Amino acid swaps in a minibinder against a DUF2203 domain-containing protein

Target, a DUF2203 domain-containing protein from Planctomycetota: MGSEKDASDSQSAEKQFTVDSANKTLPLVRAIVRDIVELYRDVSERKSRLEGLRKRRGKSSQSQDDPYREEVEQIQQDLDKDVAKLQGFVDELNDIGIELKDPAVGLVDFPTQMDGKTAFLCWQLGETEVQFWHTVEAGYANKEPLTTRPTDHAV

Starting minibinder, 65 residues: NSEEEEEEIEREVLDLFQKLMEKLMEAGDRKKGIEVFKIFFKFMSKGRLEELEEEFKKMIKEAEQ

The predicted pose of the binder on its target:
């Protein structure tokens, strides 16, 4: 009977969104996520090209007389800077309480409450507004439209 | 009545928030956009709408410079 099993109940306050506050935040979120998606794609392409360069030259890049050594080092340095810049964009999302789920397509989760329980509103770059949610257990793959919430009367 | 007055100032605050955010995003000032979001979220959740309105008007004026 240890007290460590209560660590998840530390009662840390987390930022909670409503559908309205999430939608009103979208101009900012869209700007950040667009930069994430664009930089992630660019970094991924440059990494792939660099891997191709290293494979075509075999392992000759361990030689100090390699005529391409300086170019490869510069490409790597530029990539390292852009990876750090990408992390900075992710930190901006985290600073406003939003979780990045997929940098390739720009998928994010807004923490929310559904019927008094923690859930997530999910949004992907290109969507005009927040339209879906999911439970912690179900995940994005089993997201549900907001129109299936039990608060609406059938007419 | 005071319920209608509160609704009016809430609409004005939301309009100011949208206008300010649009100007900041047009200017590329994402850091300020994050600050505005934090102020908006804090005060809207605590119902301090008159203070928020004043702050947003000040920030819009600064952004127009």
């Amino acid at each position: 009977m240890g007290s460590e099993k209560d660590a998840s109940d530390s009662q840390s306050a987390e930022k909670q969104f409503t559908v309205d506050s999430a939608n009103k935040t979208l101009p900012l979120v869209r700007a950040i996520v667009r930069d994430i998606v664009e930089l992630y794609r660019d970094v991924s392409e440059r990494k792939s090209r660099l891997e191709g360069l290293r494979k075509r030259r075999g392992k000759s890049s361990q030689s100090q007389d390699d005529p391409y050594r300086e170019e490869v080092e510069q490409i790597q340095q530029d990539l390292d800077k852009d990876v750090a810049k990408l992390q900075g964009f992710v930190d901006e999302l985290n600073d406003i309480g939003i979780e990045l789920k997929d940098p390739a397509v720009g998928l994010v989760d807004f923490p929310t409450q559904m019927d008094g329980k923690t859930a997530f509103l999910c949004w992907q770059l290109g969507e005009t507004e927040v339209q879906f949610w999911h439970t912690v257990e179900a995940g994005y793959a089993n997201k549900e439209p907001l129109t299936t919430r039990p608060t609406d009367h059938a007419v | 009545n005071s319920e209608e007055e509160e609704e009016e100032i809430e609409r004005e605050v939301l309009d100011l928030f949208q206008k300010l955010m649009e100007k900041l995003m047009e200017a590329g000032d994402r850091k300020k956009g994050i600050e505005v979001f934090k102020i908006f979220f804090k005060f809207m959740s605590k119902g301090r709408l008159e203070e928020l309105e004043e702050e947003f008007k000040k920030m819009i004026k600064e952004a127009e410079q």

The site on the target was mostly helical. One stretch ran from Asp20 to Asp35 and included Lys24, Thr25, Pro27, Leu28, Ala31 and Ile32. Another supplied Phe89, Glu92, Asp95 and Ile96, and a loop added Glu14, Lys15 and Phe17. The binder faced this mixture of hydrophobic and charged groups with two helices. From helix 1, Leu14 and Phe17 lay against target Lys24, and Met21 and Met25 against target Leu28. Helix 2 presented Arg30, Ile34, Phe37, Lys38 and Phe41.

All structures and outcomes here were computed rather than measured, so every statement about binding is a prediction drawn from a modelled interface. Each mutant was built on the best design so far, called the incumbent, and compared with it.

1. The swap p.Arg30Gly had a negative predicted effect. In the starting design, binder Arg30 on helix 2 packed against target Leu28, Ile32, Phe89 and Glu92, hydrogen-bonded to the backbone of Ala31, and formed salt bridges with Asp35 and Glu92. Arginine suits such a spot because its hydrocarbon stem can cover nonpolar groups while its charged tip reaches carboxylates. Glycine offers neither, which probably explained why the mutant could not be placed confidently on the target.

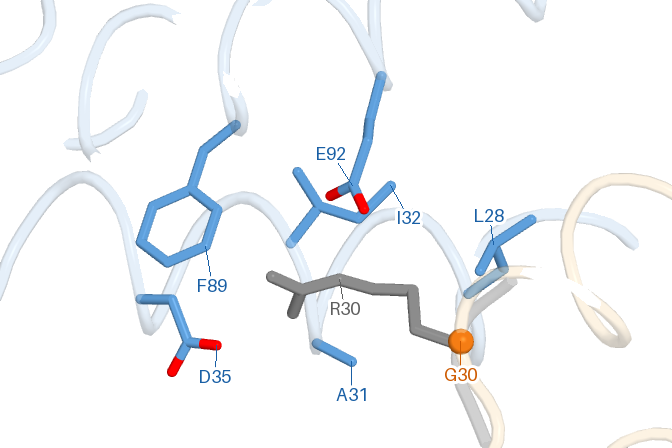
The p.Arg30Gly mutant laid onto the earlier pose, with the old side chain in gray, the new residue in orange, and target residues including Ile32, Asp35, Phe89 and Glu92 in blue. These views use one predicted model apiece and draw its polar contacts as dashes; the text counts only contacts that most of the models share.

2. With p.Gly33Ser, the modelled interface deteriorated. Binder Gly33, on helix 2, had only grazed target Leu28, and the serine mutant had no dependable bound position. Glycine lets a helix approach its neighbours closely, so even a small polar side chain may have been hard to accommodate there, although the contacts did not establish a clash.

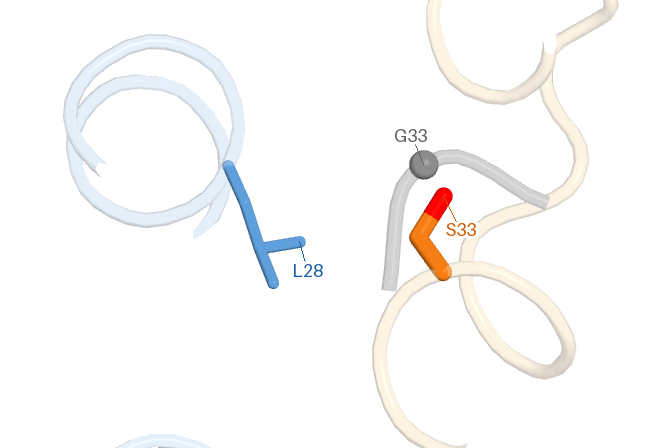
The p.Gly33Ser swap beside target Leu28.

3. The pair p.Phe17Tyr and p.Arg30Ala was negative in its predicted effect. Tyrosine added a hydroxyl to the binder ring that had rested on target Lys24, while alanine was too short to reach target Asp35 and Glu92 as arginine had. No convincing complex emerged. Losing the arginine could have been enough, so the tyrosine could not be judged separately.

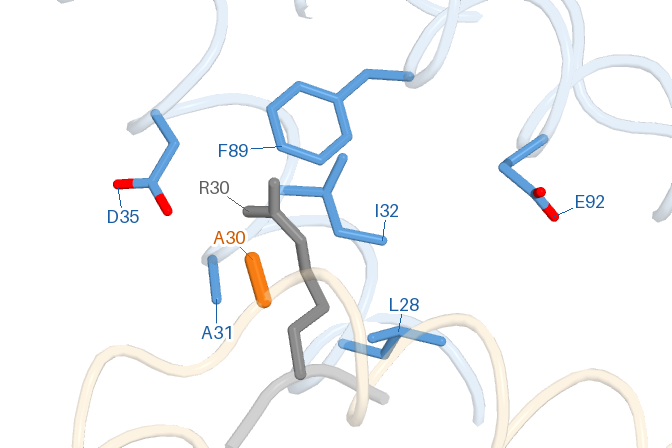
The p.Arg30Ala swap among target Leu28, Ala31, Ile32, Asp35, Phe89 and Glu92.

4. Combining p.Ile34Leu with p.Phe40Asp made the modelled interface deteriorate. Binder Ile34 had packed against target Leu28, Glu92 and Ile96, whereas binder Phe40 had no consistent contact with the target. The mutant's placement was uncertain. Leucine branches differently from isoleucine and may have fitted less well, or aspartate may have disturbed the binder's own packing by putting a charge in place of an aromatic ring.

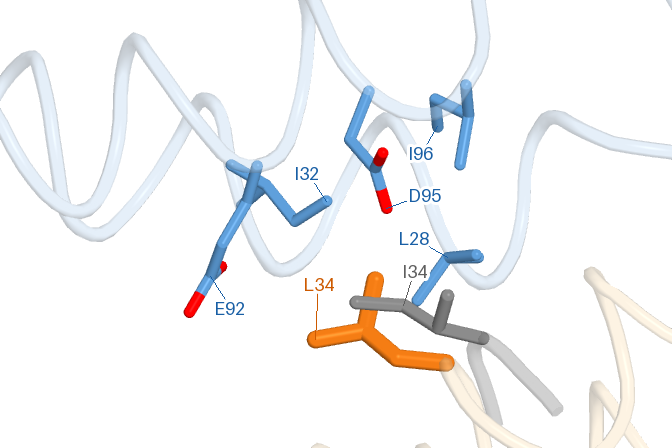
The p.Ile34Leu swap near target Leu28, Glu92 and Ile96.

5. For p.Arg30Pro, the predicted effect was negative. The model again settled on no reliable arrangement of the two proteins. Proline cannot form the salt bridges that binder Arg30 made with target Asp35 and Glu92, and its ring constrains the backbone. Since glycine had also fared poorly, the missing arginine was the simplest shared explanation.

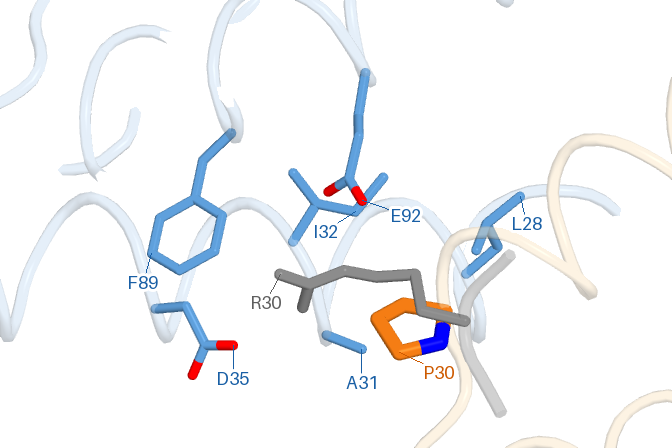
The p.Arg30Pro mutant laid onto the earlier pose, near target Ile32, Asp35, Phe89 and Glu92.

6. The modelled interface deteriorated when p.Arg30Glu was paired with p.Gly33Lys. Glutamate reversed the binder's charge opposite target Asp35 and Glu92, where repulsion would be expected. Lysine introduced a long chain where glycine had just brushed target Leu28. The complex was left without a well-defined pose, so the new positive charge nearby evidently did not make up for the changes.

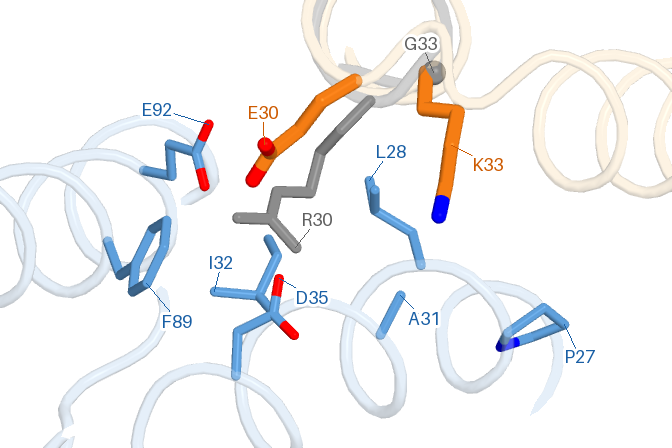
The p.Arg30Glu and p.Gly33Lys swaps laid onto the earlier pose, near target Leu28, Asp35 and Glu92.

7. Together, p.Phe17Leu and p.Arg30Ile gave a negative predicted effect. Leucine replaced the binder ring on target Lys24 with a smaller aliphatic group. Isoleucine might in principle have covered target Ile32 and Phe89, but it had no charge for the neighbouring acids. No trustworthy pose was obtained, suggesting that hydrophobic bulk was insufficient at binder position 30, though the leucine may also have contributed.

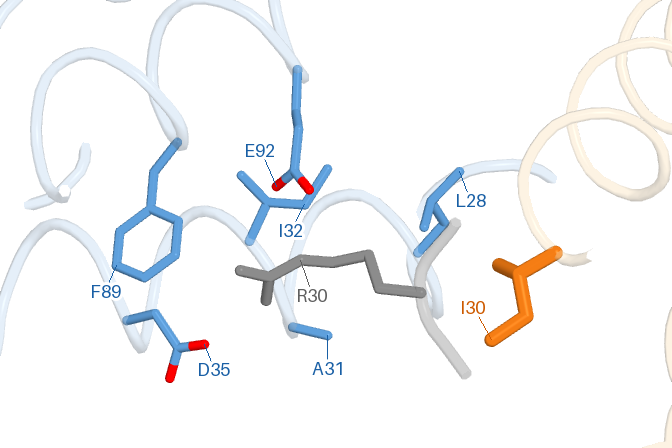
The p.Arg30Ile mutant laid onto the earlier pose, near target Ile32, Asp35, Phe89 and Glu92.

8. After p.Met25Leu and p.Arg30Val, the modelled interface deteriorated. Binder Met25, on helix 1, had packed on target Leu28, and leucine preserved its nonpolar character. Valine was the more drastic change, removing arginine's reach, charge and side-chain hydrogen bonding. It was the likelier reason that the mutant lacked a credible docking position, but the swaps were not separated.

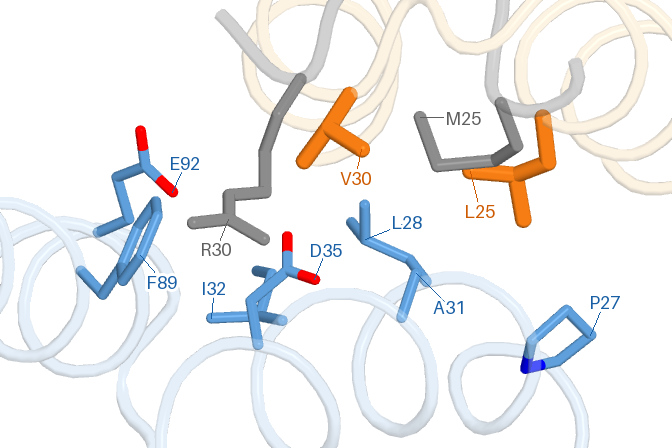
The p.Arg30Val and p.Met25Leu swaps near target Pro27, Leu28, Asp35 and Glu92.

9. The predicted effect of p.Arg30Gln with p.Phe40Leu was negative. Glutamine can donate hydrogen bonds, but it is shorter than arginine and cannot form salt bridges with target Asp35 or Glu92. Binder Phe40 had made no lasting target contact. The mutant's position on the target remained unresolved, consistent with a need for positive charge at binder position 30.

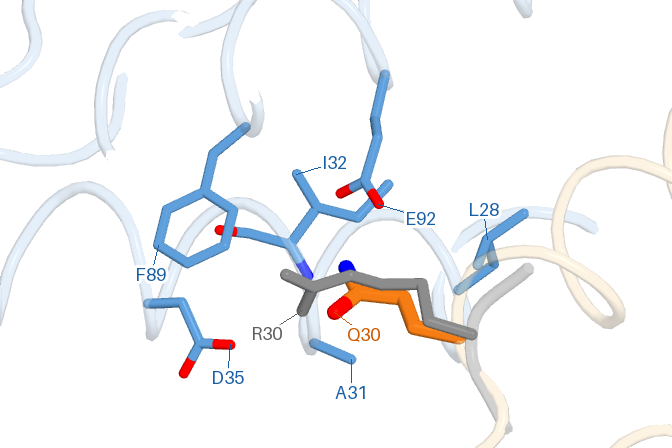
The p.Arg30Gln mutant laid onto the earlier pose, near target Ala31, Asp35 and Glu92.

10. With p.Gln18His, the modelled interface improved greatly. Binder Gln18, on helix 1, had made no steady contact with the target, whereas histidine packed against target Lys24 and Pro27. Its compact, flat ring probably suited the surface formed by the lysine stem and the proline ring, extending the interface without giving up an existing contact. This mutant became the incumbent.

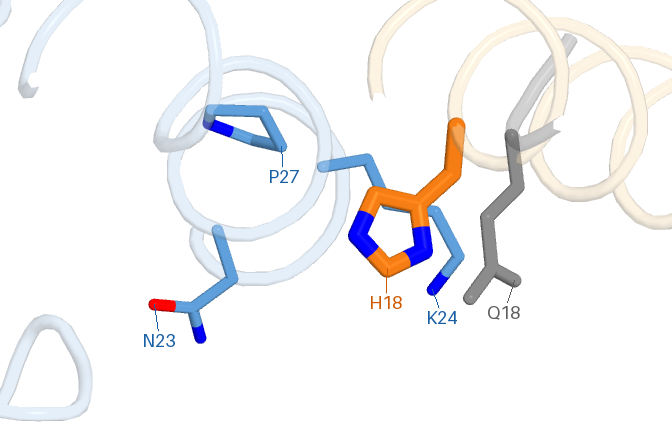
The p.Gln18His swap beside target Asn23, Lys24 and Pro27.

11. The swaps p.Phe37Met and p.Phe41Ile left the modelled interface about as good as before. Binder Met37 kept the phenylalanine's contacts with target Phe17, Thr25 and Ile96 and also reached Leu28. At binder position 41, isoleucine retained target Lys15 but exchanged Glu14 for Ile96, and binder Lys38 lost its salt bridge with target Asp95. Gains and losses may have cancelled, and aromatic rings did not appear essential at either position. The incumbent was retained.

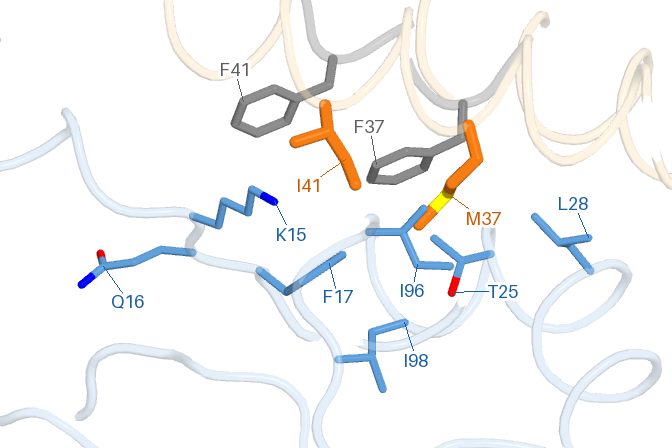
The p.Phe37Met and p.Phe41Ile swaps near target Lys15, Phe17, Thr25, Leu28 and Ile96.

12. Introducing p.Phe17Met and p.Met21Leu had a positive predicted effect. In the incumbent, binder Phe17 touched target Lys24 and Thr25, while its methionine replacement touched only Lys24. Binder Leu21 kept the old contacts with target Pro27 and Leu28 and added Thr25. Elsewhere, binder Leu14 gained packing on target Asp20, and binder Lys38 on target Asp95. A flexible chain beside a branched one may have let helix 1 settle more snugly, though neither swap could be credited alone. Both were carried forward.

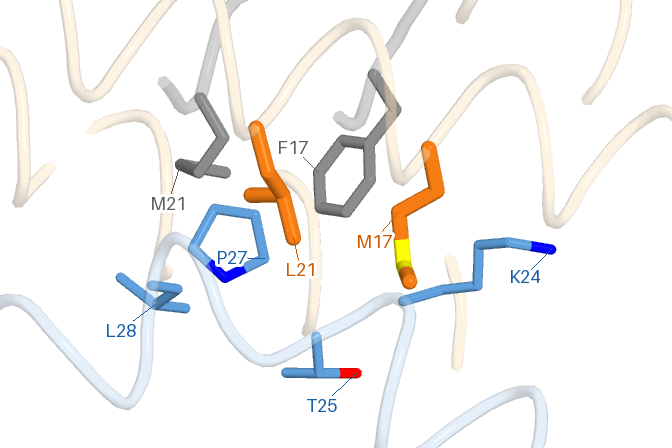
The p.Met21Leu and p.Phe17Met swaps against target Lys24, Thr25, Pro27 and Leu28.

13. With p.His18Trp and p.Gly33Met, the modelled interface deteriorated sharply. Binder His18 had packed on target Lys24 and Pro27 and, in this incumbent, also hydrogen-bonded to the Lys24 backbone. Tryptophan lost that bond and the proline contact, lying instead on target Ser21, Lys24 and Thr25, while binder Met33 packed on target Leu28. The binder shifted: its Ile34 and Phe41 gained contact with target Ile96, but its Leu14 left target Asp20, Ser21 and Lys24. Added bulk at either swapped position may have displaced helix 1.

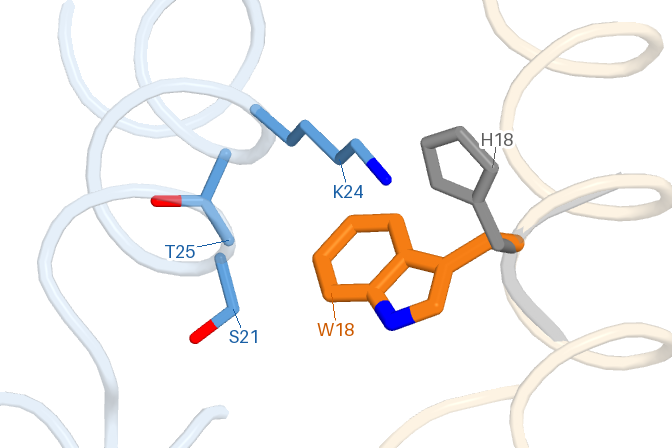
The p.His18Trp swap near target Ser21, Lys24 and Thr25, with the old binder laid onto the new pose.

14. For p.Glu22Leu, the predicted effect was essentially neutral. Binder Glu22, on helix 1, packed on target Pro27, and leucine did the same. The nonpolar part of glutamate apparently served this contact adequately, leaving little for a more hydrophobic residue to add. The incumbent kept its glutamate.

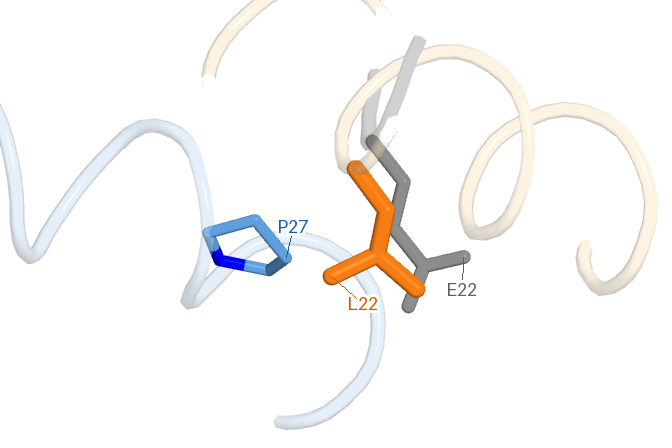
The p.Glu22Leu swap beside target Pro27.

15. The pair p.Phe41Gln and p.Ser45Ala improved the modelled interface. Binder Phe41 had rested on target Lys15, whereas glutamine hydrogen-bonded to the backbone of target Ile96. Further along helix 2, Ala45 lightly touched target Glu14, where serine had made no regular contact. Binder Phe37 lost its contact with target Lys15. The new hydrogen bond may have helped, as may alanine's preference for helices, but their shares were unknown. The double mutant became the incumbent.

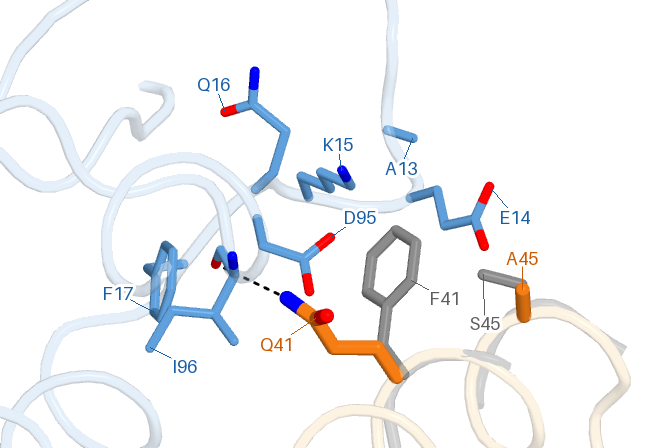
The p.Phe41Gln and p.Ser45Ala swaps near target Glu14, Lys15 and Ile96.

16. The swap p.Glu6Lys made no appreciable difference to the modelled interface. Neither residue at this early position in binder helix 1 made a steady target contact, which probably explained why a full charge reversal mattered so little. The swap was not kept.

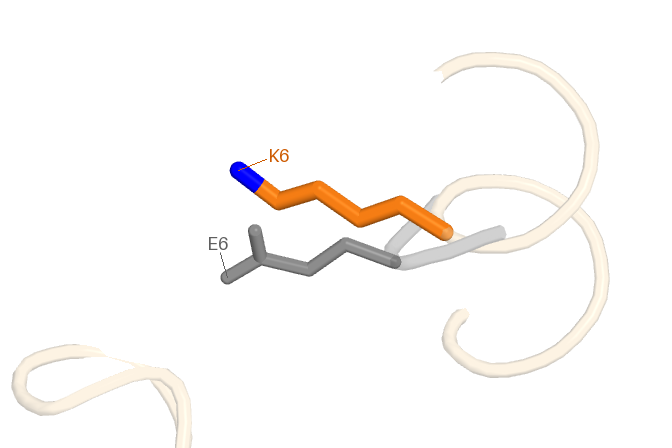
The p.Glu6Lys swap, with no target residue close enough to be drawn.

17. The predicted effect of p.Leu21Tyr with p.Phe37Tyr was strongly negative. Binder Tyr21 kept target Leu28 but lost Pro27. Binder Tyr37 kept target Thr25 and gained Leu28, but lost Phe17 and Ile96. The pose shifted, giving binder Glu10 the salt bridge to target Lys24 that binder Asp15 had held. Binder Lys38 reached target Ile96, while binder Leu14 and Met17 lost target Ser21 and Lys24, respectively. The larger, hydroxyl-bearing side chains probably fitted these mainly nonpolar surfaces poorly, although either could have been responsible.

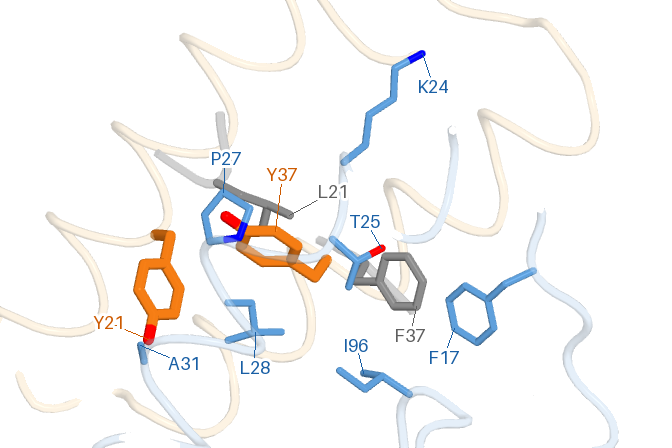
The p.Phe37Tyr and p.Leu21Tyr swaps near target Phe17, Thr25, Pro27, Leu28 and Ile96.

18. Pairing p.Arg30Asp with p.Gln41Glu caused a large deterioration of the modelled interface. Aspartate put a short acid where binder Arg30 had paired with target Asp35 and Glu92. Glutamate removed the amide with which binder Gln41 presumably donated its hydrogen bond to the target Ile96 backbone. No pose could be assigned with confidence. Both swaps were chemically unfavourable, and the earlier gains did not protect against them.

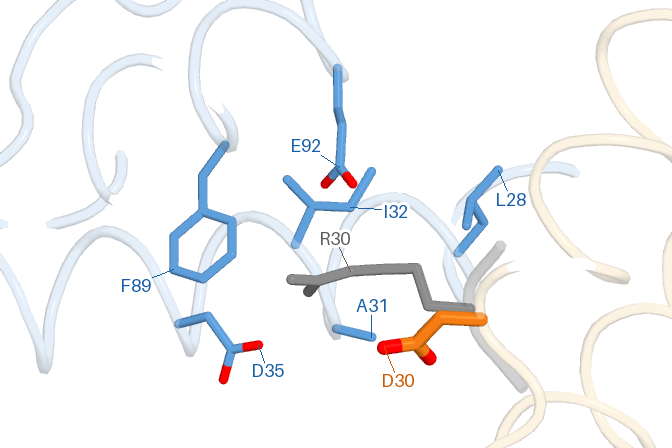
The p.Arg30Asp mutant laid onto the earlier pose, near target Ile32, Asp35, Phe89 and Glu92.

19. With p.Leu14Thr and p.Lys38Leu, the predicted effect was close to neutral. Binder Thr14 kept leucine's contacts with target Ser21 and Lys24 but no longer reached Asp20. Binder Leu38 gave up lysine's packing and salt bridge with target Asp95 and lay against Ile96 instead. Binder Gln41 also lost its backbone hydrogen bond. The new nonpolar contact may have compensated, or the lost interactions may have been minor. The incumbent stayed.

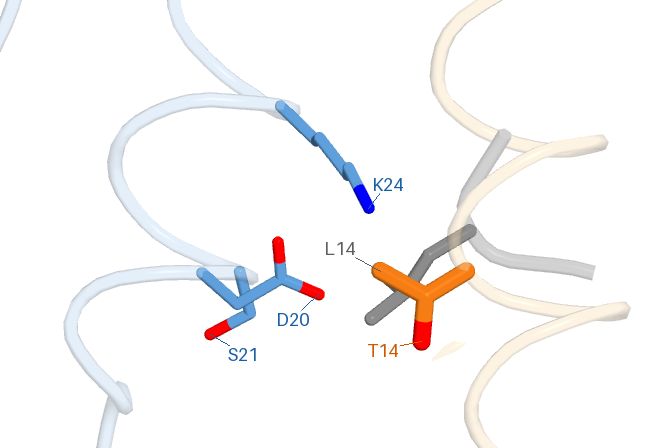
The p.Leu14Thr swap beside target Asp20, Ser21 and Lys24.

The best design overall was mutant 15, which carried p.Phe17Met, p.Gln18His, p.Met21Leu, p.Phe41Gln and p.Ser45Ala. Its modelled interface was far better than that of the starting design and was predicted with confidence.

Final minibinder: NSEEEEEEIEREVLDLMHKLLEKLMEAGDRKKGIEVFKIFQKFMAKGRLEELEEEFKKMIKEAEQ

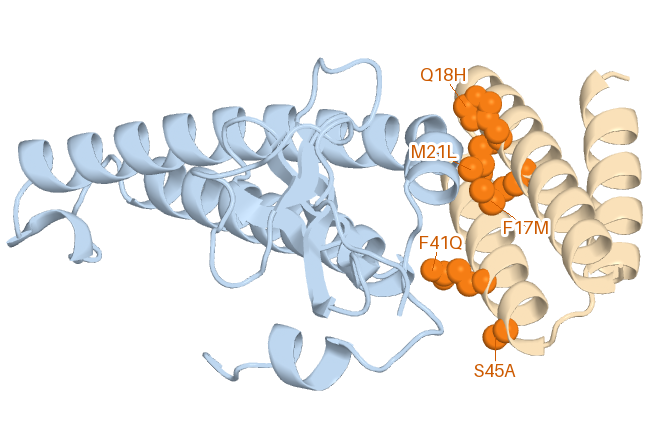
The whole final complex, with the target in pale blue, the binder in pale orange and the side chains that differ from the start as orange spheres.

Against this target, the predictions favoured arginine at binder position 30, with its stem on target Ile32 and Phe89 and its charge between target Asp35 and Glu92. Every mutant that replaced it fared worse, although most carried a second swap. At binder position 18 they favoured histidine, a compact ring able to pack on target Lys24 and Pro27 and bond to the lysine's backbone. Around these anchors they favoured well-fitted nonpolar side chains on the binder: Met17 on target Lys24, Leu21 and Met25 on target Pro27 and Leu28, Ile34 on target Leu28, and phenylalanine, or possibly methionine, at position 37 against target Phe17, Thr25 and Ile96.

Glutamine at binder position 41 was favoured together with Ala45, although its hydrogen bond appeared dispensable in one mutant. Binder positions 6, 14, 22 and 38 tolerated the swaps tried. The predictions argued against removing or reversing the charge at binder position 30 and against replacing Gly33 even with serine. Less certainly, because the swaps came in pairs, they also disfavoured tryptophan at binder position 18, tyrosine at 21 and 37, and the combination of Leu34 with Asp40.